# Editing a minibinder against a Stenotrophomonas CerR family protein

The surface this binder covers is mostly helical, with a short stretch of loop, and mixes nonpolar and polar side chains. It belongs to a CerR family C-terminal domain-containing protein from Stenotrophomonas, possibly shown here as a single domain. All structures and binding effects below are predicted, not measured.

Target: METREKLLRSAIRVFARHGFEATGIRVISADAGVNVALVGYHFGSKEGIYREVVMQVCARVQERLREAMAAAQHAMVTVEGTEAAEAACRLLDPLIEMVLEPGTSDLARIMLHEQLDPGPGFDTFHQSLTVPFVALLGGLIARARREPPGDDQRMSALAIMGMLLIFKSAQASSELMFGRDGWTEARRQVLRTTLFNAIGAVA

Starting binder, 76 residues: DDDDDDDDDDDDDDDDDDDDDDEDLMKFVKKLEKYMEKHPDNTWYEDKLWAIALFSDNEDIREKAKKILEKRKKKK

Folding the sequences together gives this model.
Amino acid sequence: METREKLLRSAIRVFARHGFEATGIRVISADAGVNVALVGYHFGSKEGIYREVVMQVCARVQERLREAMAAAQHAMVTVEGTEAAEAACRLLDPLIEMVLEPGTSDLARIMLHEQLDPGPGFDTFHQSLTVPFVALLGGLIARARREPPGDDQRMSALAIMGMLLIFKSAQASSELMFGRDGWTEARRQVLRTTLFNAIGAVA
Amino acid sequence: DDDDDDDDDDDDDDDDDDDDDDEDLMKFVKKLEKYMEKHPDNTWYEDKLWAIALFSDNEDIREKAKKILEKRKKKK
């Protein structure tokens, strides 16, 4: 494995653990098992390696969402009512999986750090992920409710995403209540039904 | 209009699959351009167009969305 790739993978782990501000490049280089000077050589600075981390996180999340986002665009202009609410749930499905999946924890933590304390990565996450997702989910909500598009549906989209994301941001409580392996198909369906009802389709 | 569902002059026996979804989406992109001209400070329409530019699986639709956004950026 190339030294640059070792550093980048270590940076993802370390930034996920500590956030941008609290992370030092020596911690990253030690985690990667390489000389600290190589961070400067390959990335220029802490900010440089963090920018690459942010870009990789965005690309991985975008790829996970790509098919659902493409389908949502078509649904937004072809269906309404209950069908649009079901399309909104299909758009939410990959997000549900990423929130409940243990292997995406580092990606989720980096994005959460930026939401709680906006730094060098916030604009990239906002423009590449939040804005397009909220636009499509809000569009499907408007179709589901048979309403013109507007800020009400954008607020609803954020609230509905929050109903899902609480299981990551309150993960310790969720694990105490349901266990680490407590996400059965039946419980996933309860969550999906809860989200569907919050969309509020008009038949 | 984009001629994305029929390259042949044959009209019946070589039925094109229904590309209505792409046609509807392209029409919507053109409507978004008009809405943004009427409502230049409203980000709602621009955000939808941005999502289409990033995530549409149709290259012609992505390129149309990008051109509209680039034109708007120059006017700002």

Each variant edits the best design so far and is compared with it.

## D24G + A51I

The binder's Asp24, in helix 1, grazes the target's Val77 and Thr78. Ala51, in helix 2, packs against target Pro132 and Leu136, and its backbone hydrogen-bonds to Gln73. Would this variant be preferred for engaging the target?

Result: No, the starting design is predicted to bind far better. The variant has no reliable pose. Isoleucine may crowd alanine's tight site, or glycine may weaken helix 1.

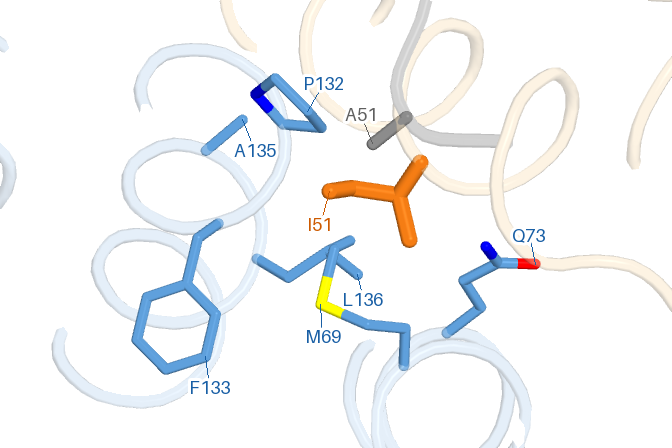
A51I overlaid on the earlier pose near target Gln73, Pro132 and Leu136, with the old side chain gray, the new one orange and target residues blue. Here and below, any dashes link polar atoms that lie close in one sampled model; a bond that most other predictions lack is treated as absent in the text.

## D24K + F28Y

Binder Asp24 skims target Val77 and Thr78, while Phe28 rests on Met76 and Val77. Would this variant lose grip?

Result: No, its modelled grip tightens, and both edits carry forward. The new side chains keep the same neighbors, and binder Asp22 gains a hydrogen bond to target His74. That bond, or shedding a negative charge, may help, but neither edit can be credited alone.

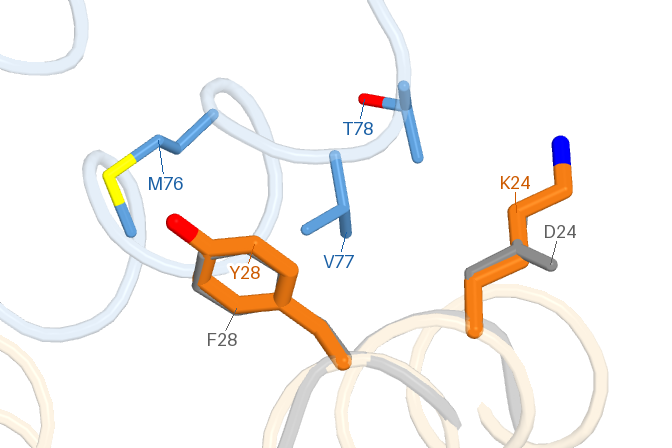
F28Y and D24K beside target Met76, Val77 and Thr78.

## L25K + L54F

Binder Leu25 lies against target Gln73, His74 and Val77, and Leu54 against Ser128 and Pro132. Do these edits impair binding?

Result: Yes, severely, according to the prediction, which finds no dependable pose. Lysine may bring an unwelcome charge into a packed site, or phenylalanine may fit poorly where leucine sat.

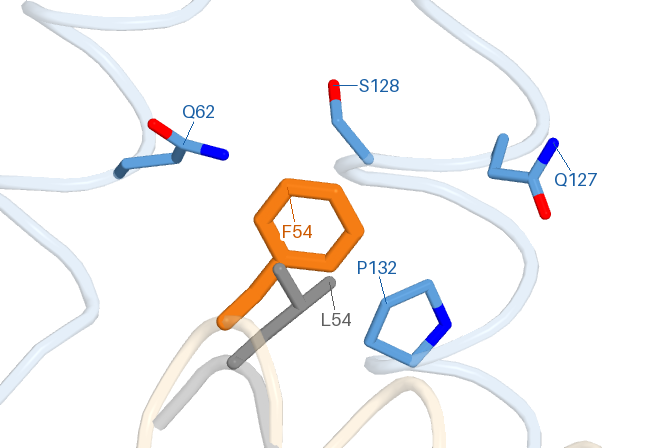
L54F near target Ser128 and Pro132.

## D7A + K48T

Binder Asp7, in the acidic tail, has no lasting target contact. Lys48, in helix 2, brushes target Met76, Ala135, Gly139 and Pro149. Should these edits go into affinity maturation?

Result: Yes; they greatly boost predicted binding, and both carry forward. Thr48 lightly touches target Met76, Ala135 and Leu136, while Ala7 stays free. Binder Asn42 and Trp44 gain hydrogen bonds to the backbones of target Pro149 and Ala135, respectively, although the Trp44 contact with Gly138 and the Ala51 bond to Gln73 go. Removing charge from this nonpolar patch plausibly helps, but K48T is not tested alone.

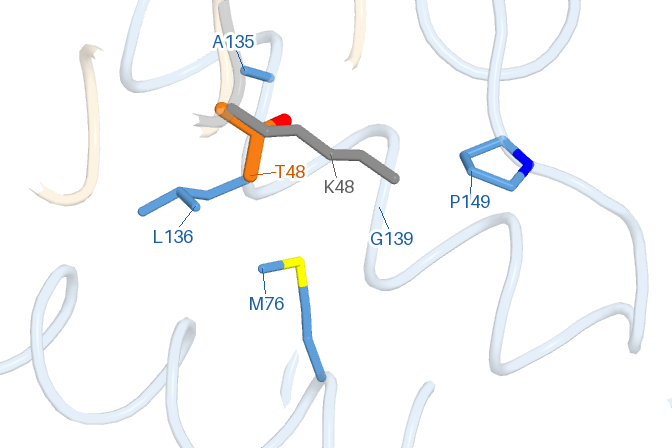
K48T among target Met76, Ala135, Leu136, Gly139 and Pro149.

## L54E + F55L

Binder Leu54 meets target Ser128 and Pro132, and Phe55 spans Gln62, Met69 and Pro132. Would this variant be favored over the best design so far?

Result: No, it is expected to bind far worse. Glu54 makes no stable contact and Leu55 reaches only target Met69. Binder Trp50 also loses its bond to target Gln127, and Asp57 leaves Ala70. Uncovering Pro132 likely sacrifices useful nonpolar packing.

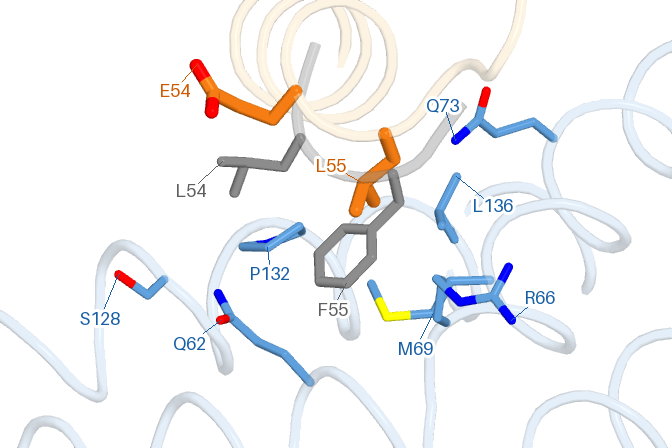
F55L and L54E near target Gln62, Met69, Ser128 and Pro132.

## K24L + T48F

Binder Lys24 only brushes target Val77 and Thr78, as Thr48 does Met76, Ala135 and Leu136. Would the variant's hold weaken?

Result: No, its computed hold stays about the same, and the edits are not kept. Leu24 packs against target Val77, and Phe48 against Met76 and Leu136. Neighbors gain contacts too, while binder Asp57 leaves target Ala70. There appears to be room for bulk here, but no net reward.

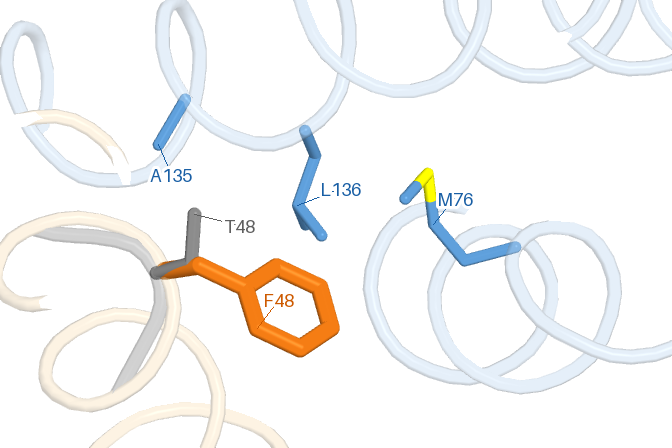
T48F beside target Met76, Ala135 and Leu136.

## W44D + W50D

Binder Trp44 lies against target Ala135, Gly139, Pro149 and Arg154, and hydrogen-bonds to the Ala135 backbone. Trp50 bonds to the backbone of target Gln127. Is binding impaired?

Result: Yes, predicted binding is badly impaired. Asp50 has no steady partner. Asp44 forms a salt bridge with target Arg154 but sits near the like-charged Asp151. Binder Thr43 and Asp47 lose their bonds to Arg154, and Asn42 its bond to Pro149. A small acid probably cannot replace tryptophan's broad face and hydrogen-bond donor.

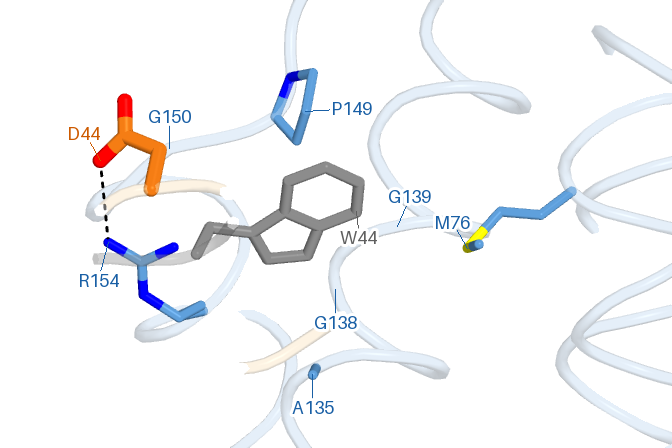
W44D near target Ala135, Gly139, Pro149 and Arg154.

## D12G + K24N

Binder Asp12, in the tail, has no steady partner, and Lys24 skims target Val77 and Thr78. Do these edits belong in affinity maturation?

Result: They are optional, since predicted binding barely moves, and are left out. Gly12 stays free, Asn24 grazes target Val77, and binder Trp44 picks up target Met76. Position 24 apparently needs no positive charge.

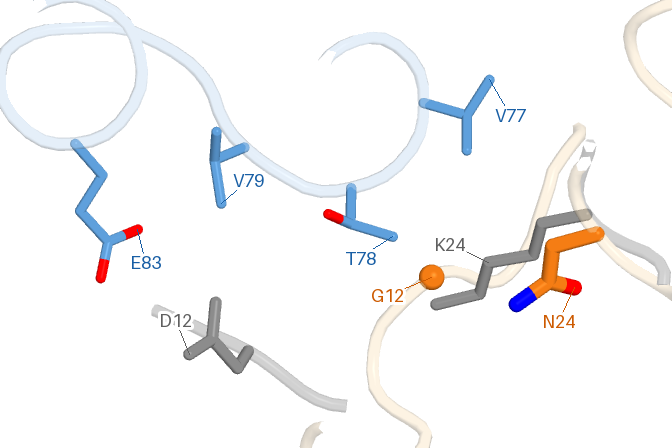
K24N and D12G, with target Val77, Thr78, Val79 and Glu83.

## D11E + D12N

Neither Asp11 nor Asp12 of the binder holds a contact with the target. Would this variant be preferred?

Result: No; neither design is predicted to bind appreciably better, so the best design so far stays. The new residues are equally unengaged, which likely explains the tie.

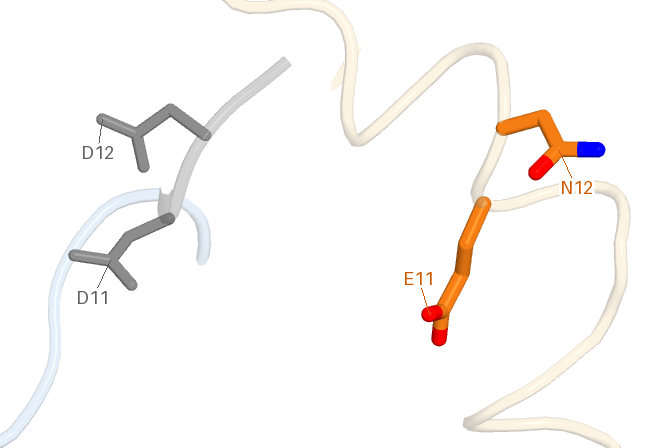
D11E and D12N, with the old binder overlaid on the new pose and no target residue close enough to draw.

## D11Y + K24R

Binder Asp11 has no regular partner, and Lys24 lightly touches target Val77 and Thr78. Would the variant lose grip?

Result: No, its modelled grip is essentially unchanged, and the edits are dropped. Tyr11 finds no partner, and Arg24 repeats lysine's glancing contacts. Both positions seem too peripheral for these swaps to matter.

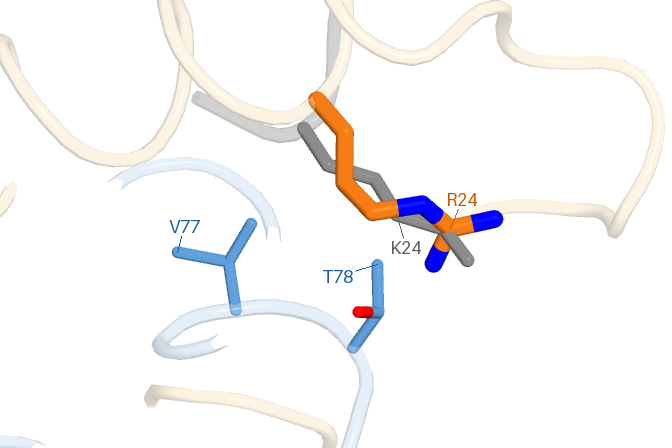
K24R beside target Val77 and Thr78.

## Y28S + D47I

Binder Tyr28 rests on target Val77. Asp47 packs against target Val131 and forms a salt bridge with Arg154. Does binding suffer?

Result: Yes, heavily, in the prediction, and no trustworthy pose emerges. Serine lacks the ring that covers Val77, and isoleucine cannot pair with arginine's charge. Either loss could be responsible.

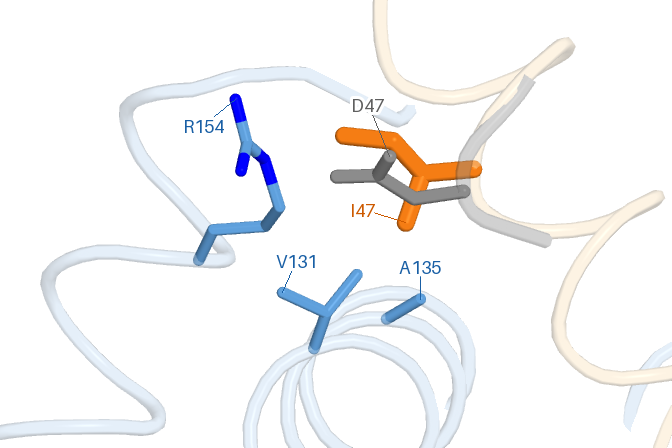
D47I near target Val131, Ala135 and Arg154.

## E23R + T43S

Binder Glu23, in helix 1, has no persistent contact, while Thr43 hydrogen-bonds to target Arg154. Should these edits enter affinity maturation?

Result: They are optional; computed binding seems unaffected, and they are not adopted. Arg23 remains free and Ser43 keeps the bond, suggesting that threonine's methyl group is dispensable.

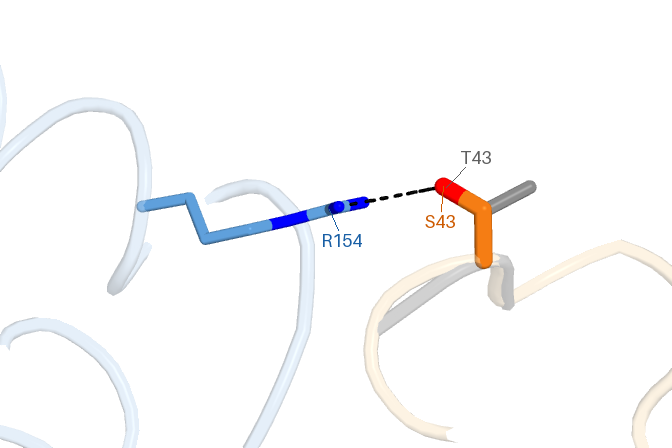
T43S beside target Arg154.

## D21E + K24Y

Binder Asp21 leans on target His74, and Lys24 grazes Val77 and Thr78. Would this variant engage the target better than the best design so far?

Result: No; the two are predicted to bind about equally, so nothing changes. Glu21 still meets His74, and Tyr24 only skims the same pair. The extra length and the ring apparently find little more surface to cover.

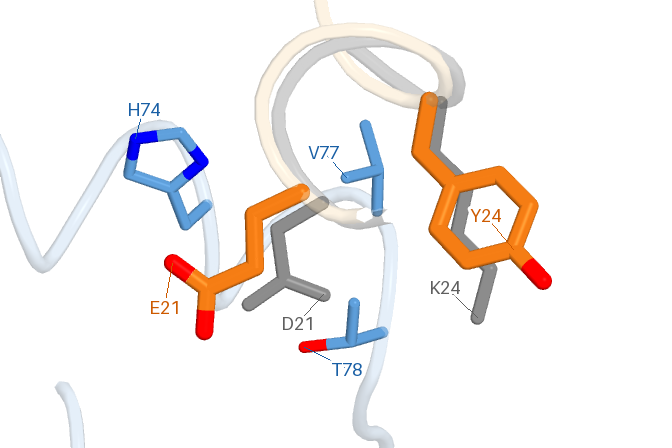
D21E and K24Y near target His74, Val77 and Thr78.

## Y28F + A51F

Binder Tyr28 contacts target Val77, and Ala51 sits against Pro132 and Leu136. Would the variant's grip loosen?

Result: Yes, its predicted grip loosens greatly. Phe28 adds target Met76, and Phe51 adds Met69 and Gln73. However, binder Ile52, Leu54 and Asp57 lose target Gln73, Ser128 and Ala70, respectively. Because the starting design docks with Phe28, the likelier cause is a bulky ring at 51 displacing helix 2, though that edit is not isolated.

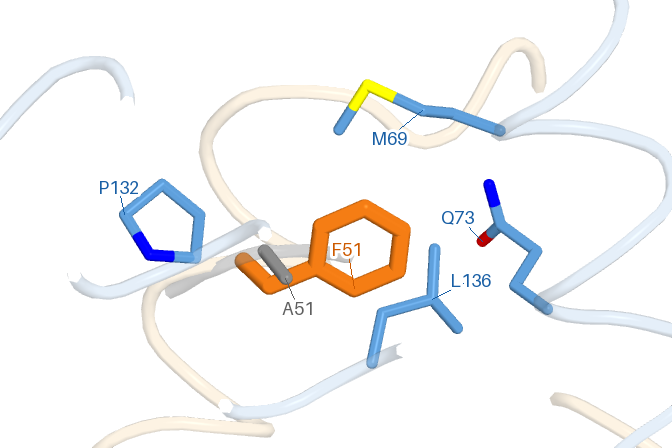
A51F among target Met69, Gln73, Pro132 and Leu136.

## L54I + F55L

Binder Leu54 touches target Ser128 and Pro132, while Phe55 covers Gln62, Met69 and Pro132. Is binding impaired by these edits?

Result: Yes, predicted binding is plainly weaker. Ile54 keeps only Pro132, and Leu55 only Met69. Binder Trp50 gains target Val131, but Asp57 loses Ala70. The loss is milder than with L54E + F55L, suggesting that position 54 prefers a nonpolar side chain to an acid.

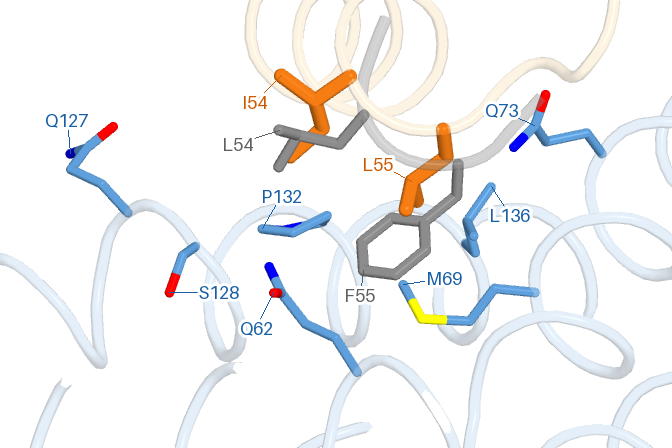
F55L and L54I near target Gln62, Met69, Ser128 and Pro132.

## The best design overall

The best design carries D7A + D24K + F28Y + K48T. It is predicted to bind far better than the start, with a confidently modelled interface.

Final binder: DDDDDDADDDDDDDDDDDDDDDEKLMKYVKKLEKYMEKHPDNTWYEDTLWAIALFSDNEDIREKAKKILEKRKKKK

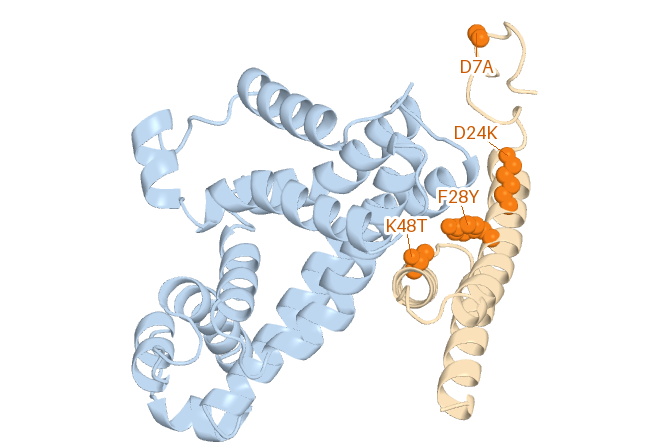
The final complex, with the target pale blue, the binder pale orange and side chains that differ from the start as orange spheres.

## What this target wants

Since every variant pairs two edits, preferences at single positions are inferences. Around the target's Pro132, the predictions favor a small alanine at binder position 51, leucine at 54 and an aromatic ring at 55. Near the target's Arg154, they favor tryptophan at 44, an acid at 47 and a hydroxyl at 43. They also favor an uncharged residue at 48 and keeping Trp50 for its bond to the target's Gln127 backbone.

On helix 1, the predictions favor Leu25 against the target's Gln73 and His74, and a ring at 28 over Val77. Binder positions 11, 12, 23 and 24 tolerate varied side chains, with no predicted gain from further changes.

The predictions argue against enlarging Ala51, shrinking Tyr28 or Phe55, removing the Asp47 charge, or placing charges at binder positions 25, 44, 50 or 54.